# Substitutions in a nanobody against the ribonuclease P protein component

Our target is the ribonuclease P protein component from Desulfobacterales.

Target sequence: MRRTFTKTDRLRKSQEFKALSKKGKRHFSKLFIIICQKNNASRSRLGITVSKKVGKAVTRNRIKRIIRNFFRLNRHFLKESLDINVIARKASGEAEATAMCNQLEEWIKKVSDTRQE

Starting nanobody, numbered sequentially along the chain: QVQLVESGGALVQPGGSLRLSCAASGFTSPIGNSRWYRQAPGKEREWVAGILGIRPFTSYEDSVEGRFTISRDDARNTVYLQMNSLKPEDTAVYYCTKLAVNIVSDELLDYWGQGTQVTVSS

In silico complex, binder last:
């Protein structure tokens, strides 16, 4: 299990984002829409979508940094390899890091609960 | 000033049990998002177990699942690792970690304890 987040841990291609958007399972919260799907690779891959409507570049980069660090430090809670796109909603532009982390934690719990049976 | 202190490491025989403790102090949030890592001599540090969230969700590295149990006592700000059926390959320094938001910078930070030695040998 990888302990670091590298470039191979990222969704990069437009086709990958489109495929995920079409077939992925969606989780909705106040701050995020999280789309995920099991992949055929040995590791999860993370994409982050933060549009200009969310805020200025400093705000958008802060949101991306928080999400990346959250996944790097918590990836071991995901037992299956997933392709993941975290879409920041407008409210995330004014959100504190704790609120963002709480909503990402709830997603991990929800996606992990579907594996119990 | 934030601090994590591990304890409970010892020398035990194969098949034995230990309980490690990780006491947290100085954090503004509960010890709900905590992890155990271990590092054997000459090896990379590896994740062992984690506990996450308000209604705790636990997860384990495959080689310890079924043998190790992570739990917490919120009143004491302490996280535990109960280790059963210990094997020689479990020999390592065990580290407790906590992910917390620094309230001044509004950034996620990863805090580490100093480690406690577990040795499994006949």

Every structure and binding outcome here is a computed prediction rather than a measurement.

## N33E

We begin in the binder's CDR1 with N33E, replacing an asparagine that hydrogen-bonds to target E105. The binder bearing N33E is predicted to engage the target far less tightly than its parent, the starting design. It has no reliable modeled pose, so we can only infer that a longer, negative side chain sits badly beside the target's glutamate. We keep the parent.

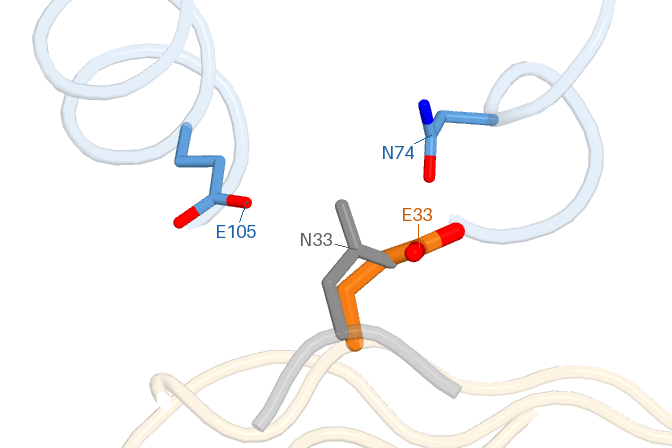
N33E is shown near target N74 and E105, with the old side chain in gray, the new one in orange and target residues in blue. Throughout, dashed lines are the polar contacts of just the one model drawn; the text follows the consensus of the predictions, so the two can differ.

## G53P

In CDR2, G53P replaces a glycine that only grazes target E105. Built from the same parent, this variant is predicted to be neither stronger nor weaker. The proline rests against E105, while binder D62 loses its salt bridge to target K79. The gain and loss may cancel, and we leave the substitution behind.

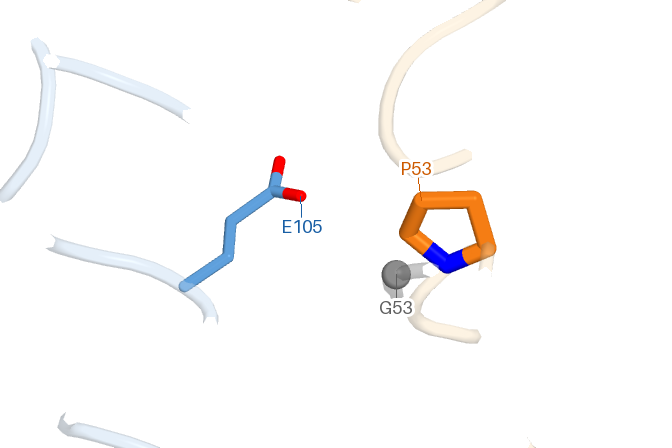
G53P is shown beside target E105.

## S59F

Binder S59, also in CDR2, hydrogen-bonds to the backbone of target H76 and lies against target F77. In the modeled complex, S59F is a strongly affinity-reducing change, so the parent stays. No dependable pose emerges. Most likely the phenyl ring is too large for the space the serine occupies.

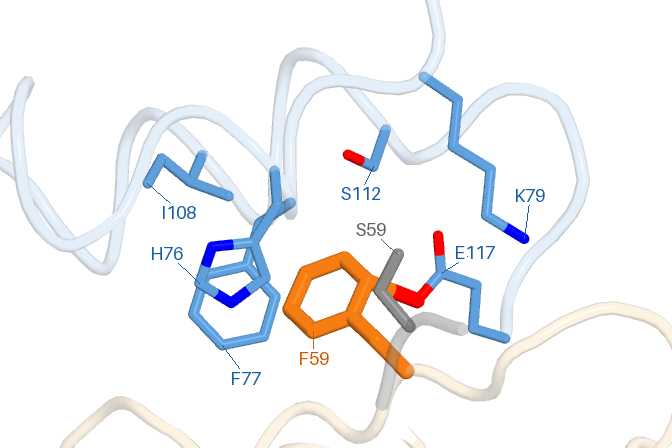
S59F is shown with target residues including H76, F77 and K79.

## L52R

Now consider L52R. This CDR2 leucine nestles among target F77, E105 and I108. The binder bearing L52R is expected to hold the target far less tightly than the parent does, and we drop it. Its placement on the target is uncertain, but a charged group is plausibly a poor match for the hydrophobic F77 and I108, even with a glutamate nearby.

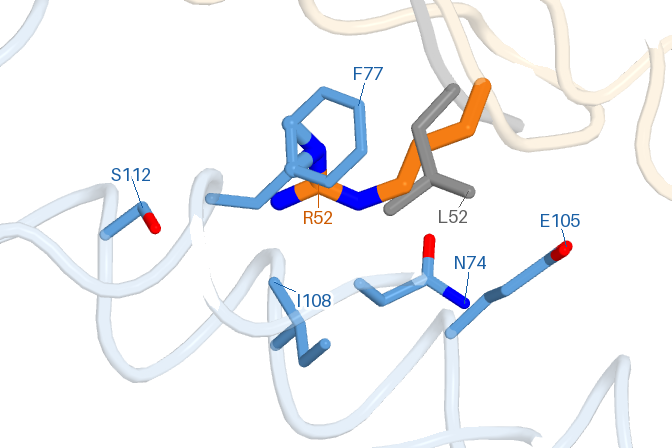
L52R is shown with target residues including F77, E105 and I108.

## L99V

Moving to CDR3, L99V shortens a side chain that leans on target L73. Set against its parent, this variant is the stronger predicted binder. The valine still touches L73, so the contacts do not explain the gain, though the smaller, beta-branched residue may fit the base of the loop better. This variant becomes the parent.

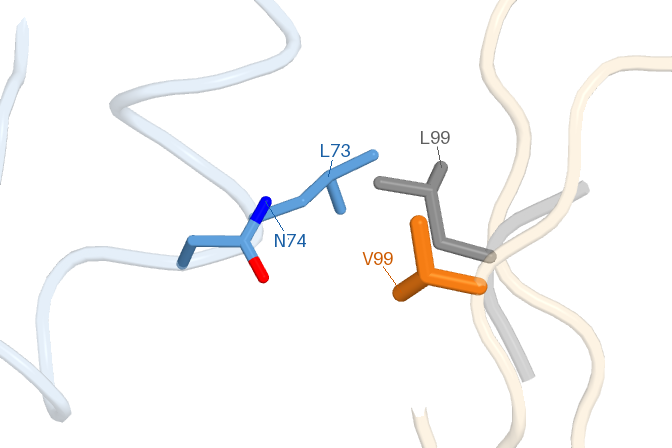
L99V is shown beside target L73 and N74.

## N33Y

N33Y puts an aromatic ring in place of the binder asparagine that hydrogen-bonds to target E105. In the modeled complex, this change sharply reduces affinity. The tyrosine gives up E105, hydrogen-bonds to the backbone of target L73 and presses against target N74 and F77. Binder D106 also gains a hydrogen bond to the backbone of target A97, but comes close to the like charge of target E96. Crowding and repulsion may outweigh the added contacts. We keep N33.

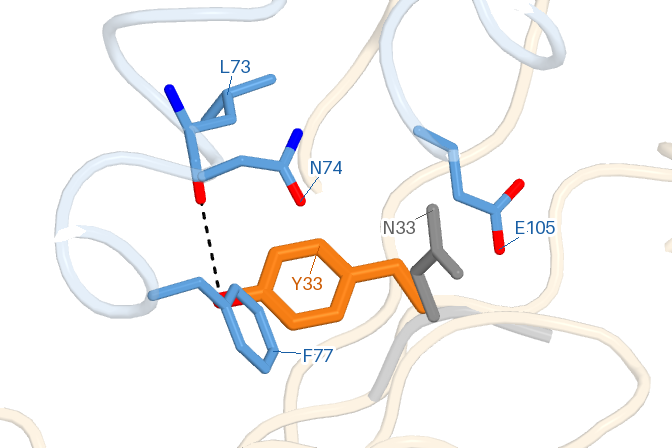
N33Y is shown with target L73, N74, F77 and E105.

## G50A and F57L

Here two CDR2 substitutions come together, G50A and F57L. The glycine just brushes target F77, while the phenylalanine lies across target F77, K109 and S112. The binder bearing both is predicted to engage the target far less tightly than the parent does.

The alanine now meets F77, and the leucine keeps F77 and S112 but loses K109. Elsewhere, binder L52 leaves target I108, and binder Y60 and D62 let go of target K79. New links from binder E44 to target R2 and from binder S59 to target H76 apparently do not compensate. Either substitution could be unsettling the fit around F77, and neither is carried forward.

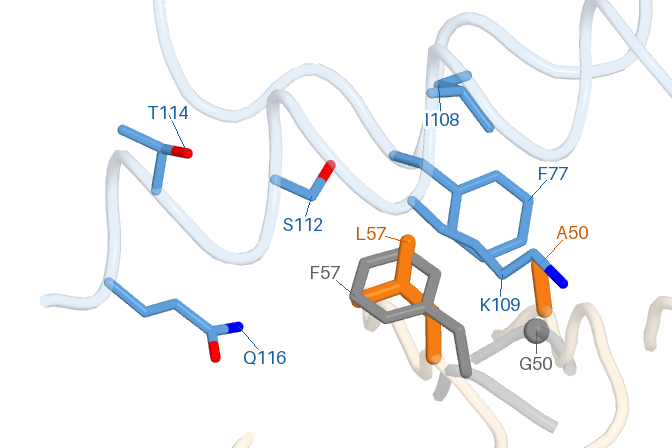
G50A and F57L are shown with target residues including F77, I108, K109 and S112.

## R55V

R55V replaces a CDR2 arginine whose link to target K109 is a backbone hydrogen bond. Compared with the parent, the variant is computed to be the stronger binder.

The valine settles against target E106 and K109, and its neighbors join in. Binder G53 and I54 gain backbone hydrogen bonds to target E105, and I54 also reaches target N102. Removing a long, positive side chain near a target lysine may let the loop lie closer to the helix. The parent now carries L99V and R55V.

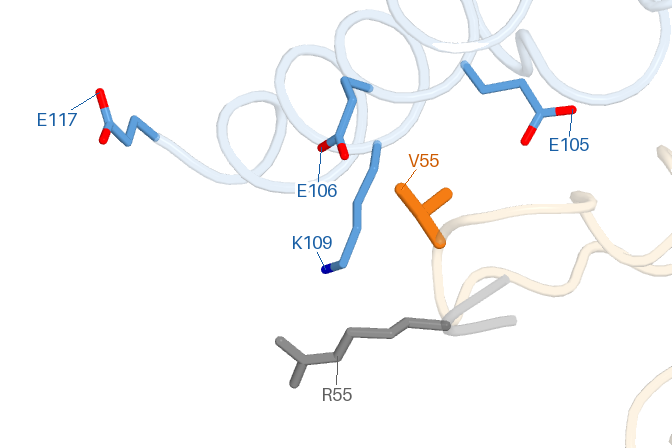
R55V is shown with target residues including E105, E106 and K109.

## G53S and I54Y

G53S and I54Y change those same neighbors. Both old residues make backbone hydrogen bonds to target E105, and the isoleucine also touches target N102, E105 and E106. For the modeled complex, the pair is an affinity-enhancing change.

The backbone bonds survive. The tyrosine lies along target C101, N102 and E105, trading away E106, and binder R35 gains a hydrogen bond to target N74. A broad ring may cover this helix face better, but we cannot separate its effect from the serine's. Both substitutions enter the parent.

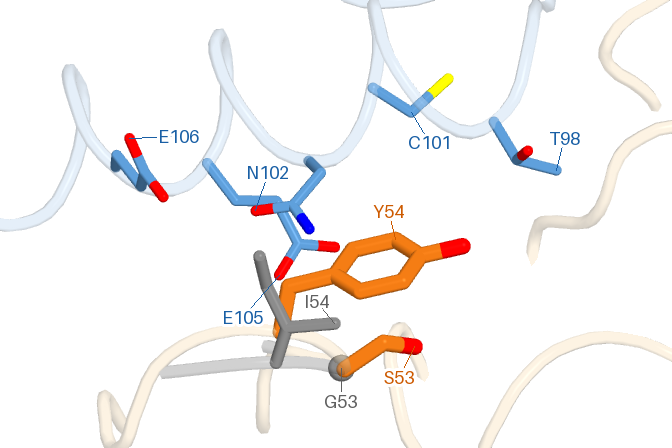
G53S and I54Y are shown with target residues including C101, N102 and E105.

## N33A

In this parent, binder N33 hydrogen-bonds to target N74, and N33A removes the amide responsible. The binder bearing N33A is predicted to engage the target about as tightly as the parent does. The alanine contacts target F77 and binder P30 meets target T98, while binder R35 also loses its bond to N74. Modest nonpolar contacts seem able to stand in for the polar ones. The parent is unchanged.

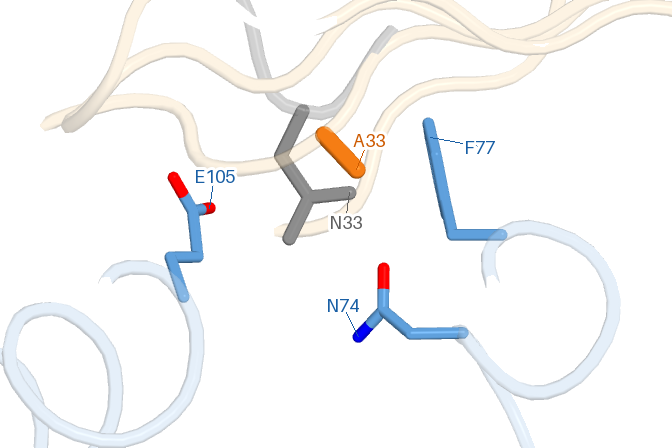
N33A is shown with target N74, F77 and E105.

## N33A and S105T

Next, N33A is paired with S105T in CDR3. The asparagine bonds to target N74, whereas binder S105 has no lasting contact with the target. Built from the parent, this variant is expected to be neither the stronger nor the weaker binder. Again the alanine meets target F77 and binder R35 loses N74. The threonine only skims target R65, probably too lightly to matter. We keep neither substitution.

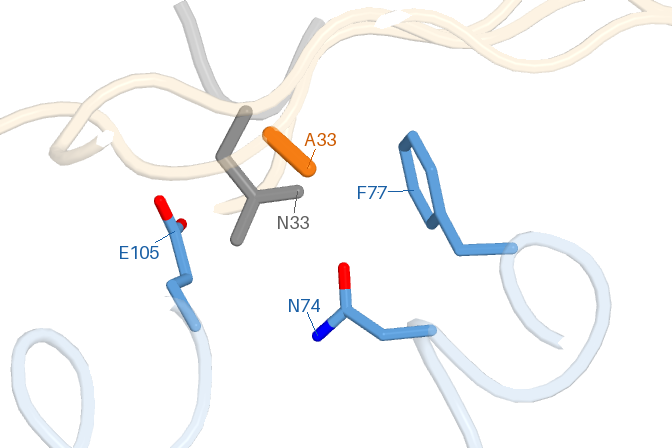
The N33A substitution of this pair is shown with target N74, F77 and E105.

## N33P and S59G

N33P and S59G replace the binder asparagine bonded to target N74 and the serine resting on target F77. In the modeled complex, the combination is roughly affinity-neutral, and the parent stays.

The proline sits against N74 and F77, while the glycine hardly reaches F77. Binder S53 adds a hydrogen bond to target E105, and binder R35 loses its bond to N74. Both positions appear to accept compact residues, although the two effects could be offsetting each other.

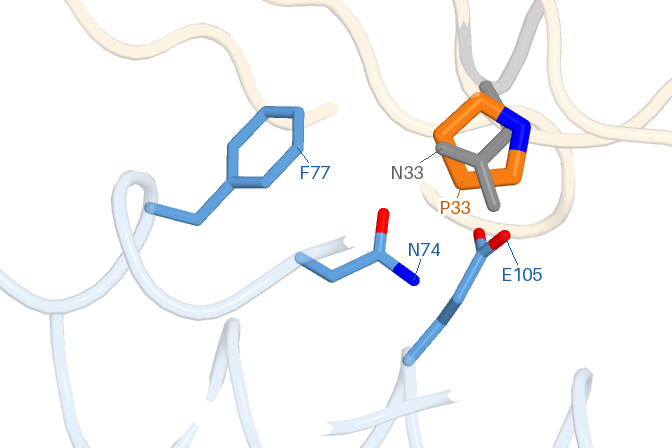
N33P is shown with target N74, F77 and E105.

## N33R and I51Y

N33R and I51Y enlarge two binder residues, the asparagine bonded to target N74 and a CDR2 isoleucine at the fringe of target F77. The binder bearing them is predicted to engage the target less tightly than the parent does, so both are set aside.

The arginine lies against N74 and forms a salt bridge with target E105, while the new tyrosine remains peripheral. Binder S53, however, loses its backbone bond to E105, and binder Y54 shifts from target C101 to E106. Perhaps the arginine disturbs the way CDR2 sits on this helix. That would fit the poor showing of glutamate and tyrosine at position 33, but I51Y may share the blame.

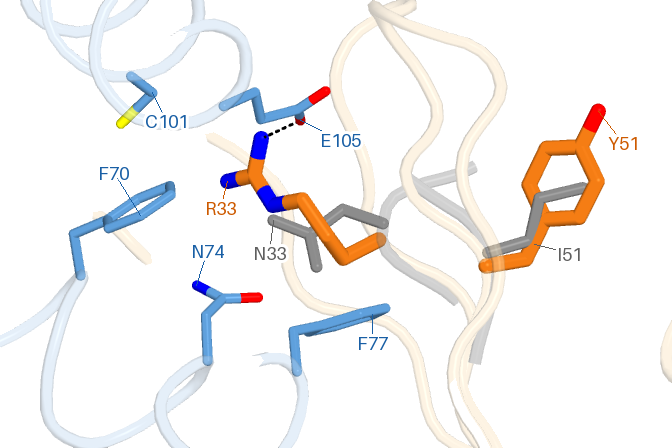
N33R and I51Y are shown with target residues including N74, F77, C101 and E105.

## L52N and S53D

L52N and S53D sit side by side in CDR2. The leucine contacts target F77, E105 and I108, and the serine makes a backbone hydrogen bond to E105. Relative to the parent, this variant is by far the weaker predicted binder, and we discard it.

The asparagine keeps F77 and E105 but misses I108, and the aspartate is left with only a glancing contact to E105. Binder Y54 moves from target C101 to E106, while binder P56 and F57 lose target K109 and S112, respectively. Lost hydrophobic contact and repulsion between acidic side chains are both plausible causes.

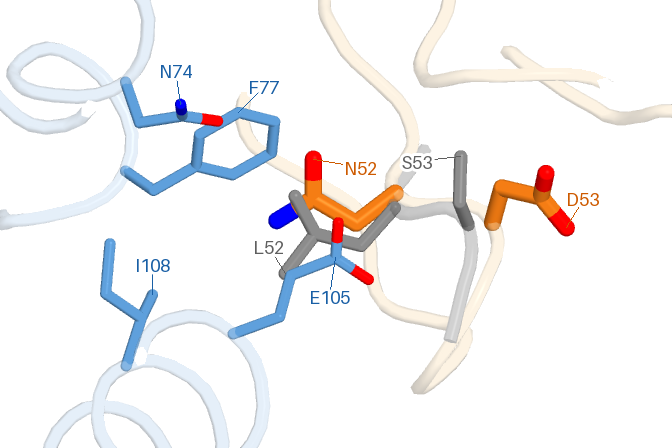
L52N and S53D are shown with target N74, F77, E105 and I108.

## I103L

I103L changes the branching of a CDR3 residue that makes no persistent contact with the target. For the complex, this is computed to be an essentially affinity-neutral change. The leucine finds no stable partner either, which probably explains the result. We retain the isoleucine.

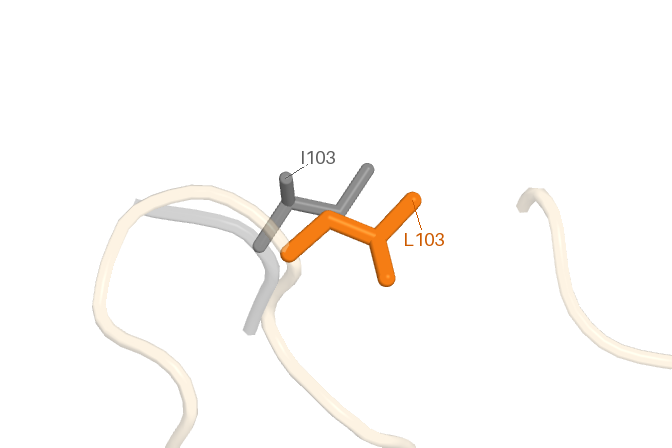
I103L is shown with no target residue near enough to draw.

## S105T

Here S105T appears alone, at a CDR3 serine with no regular partner on the target. The binder bearing it is predicted to engage the target about as tightly as the parent does. The threonine likewise stays unengaged, so its extra methyl group seems to offer nothing. The parent stands.

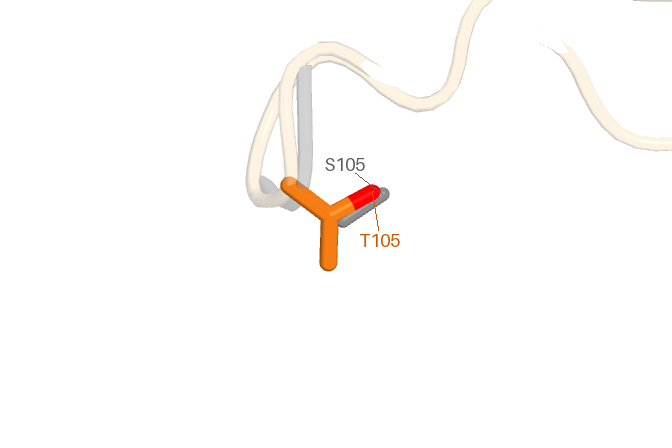
S105T is shown without target residues, as none lies close by.

## What the predictions favor

The best design overall carries G53S, I54Y, R55V and L99V. It is predicted to bind far better than the starting nanobody, and its interface is modeled with confidence.

Final sequence: QVQLVESGGALVQPGGSLRLSCAASGFTSPIGNSRWYRQAPGKEREWVAGILSYVPFTSYEDSVEGRFTISRDDARNTVYLQMNSLKPEDTAVYYCTKVAVNIVSDELLDYWGQGTQVTVSS

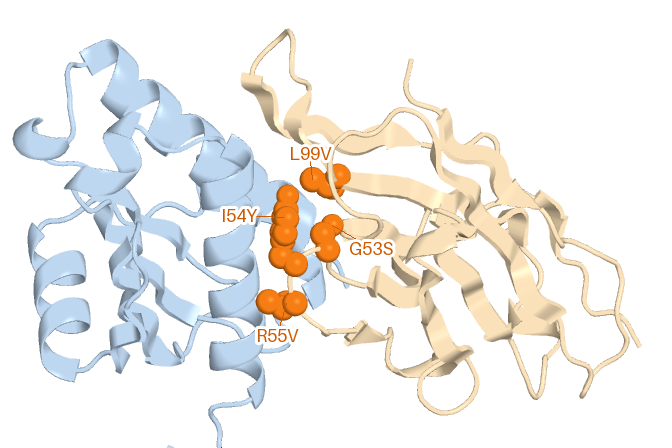
The whole final complex is shown with the target in pale blue, the binder in pale orange and the side chains that differ from the start as orange spheres.

So what does this target want? The predictions favor a CDR2 that lays hydrophobic and aromatic side chains along its helices. Binder L52 and F57 cover target F77 and I108, V55 rests by target E106 and K109, and Y54, introduced together with S53, extends to target C101 and N102. Backbone hydrogen bonds from binder positions 53 and 54 hold target E105.

In CDR3, valine is favored over leucine at position 99, against target L73. Other modeled contacts go untested. Binder V101 meets target A97 and T98, and binder L108 sits among target N69, F70, L73 and C101. Binder R35 hydrogen-bonds to target L73 and N74, and the acidic binder residues D62, D106 and E107 pair with target K79, R62 and R65, respectively.

The predictions also favor keeping binder positions 33 and 59 compact, and they argue against arginine at 52 or 55. The pairs L52N with S53D and G50A with F57L are disfavored too, though we cannot say which member matters more. Conservative substitutions at binder positions 103 and 105, which scarcely meet the target, make little predicted difference.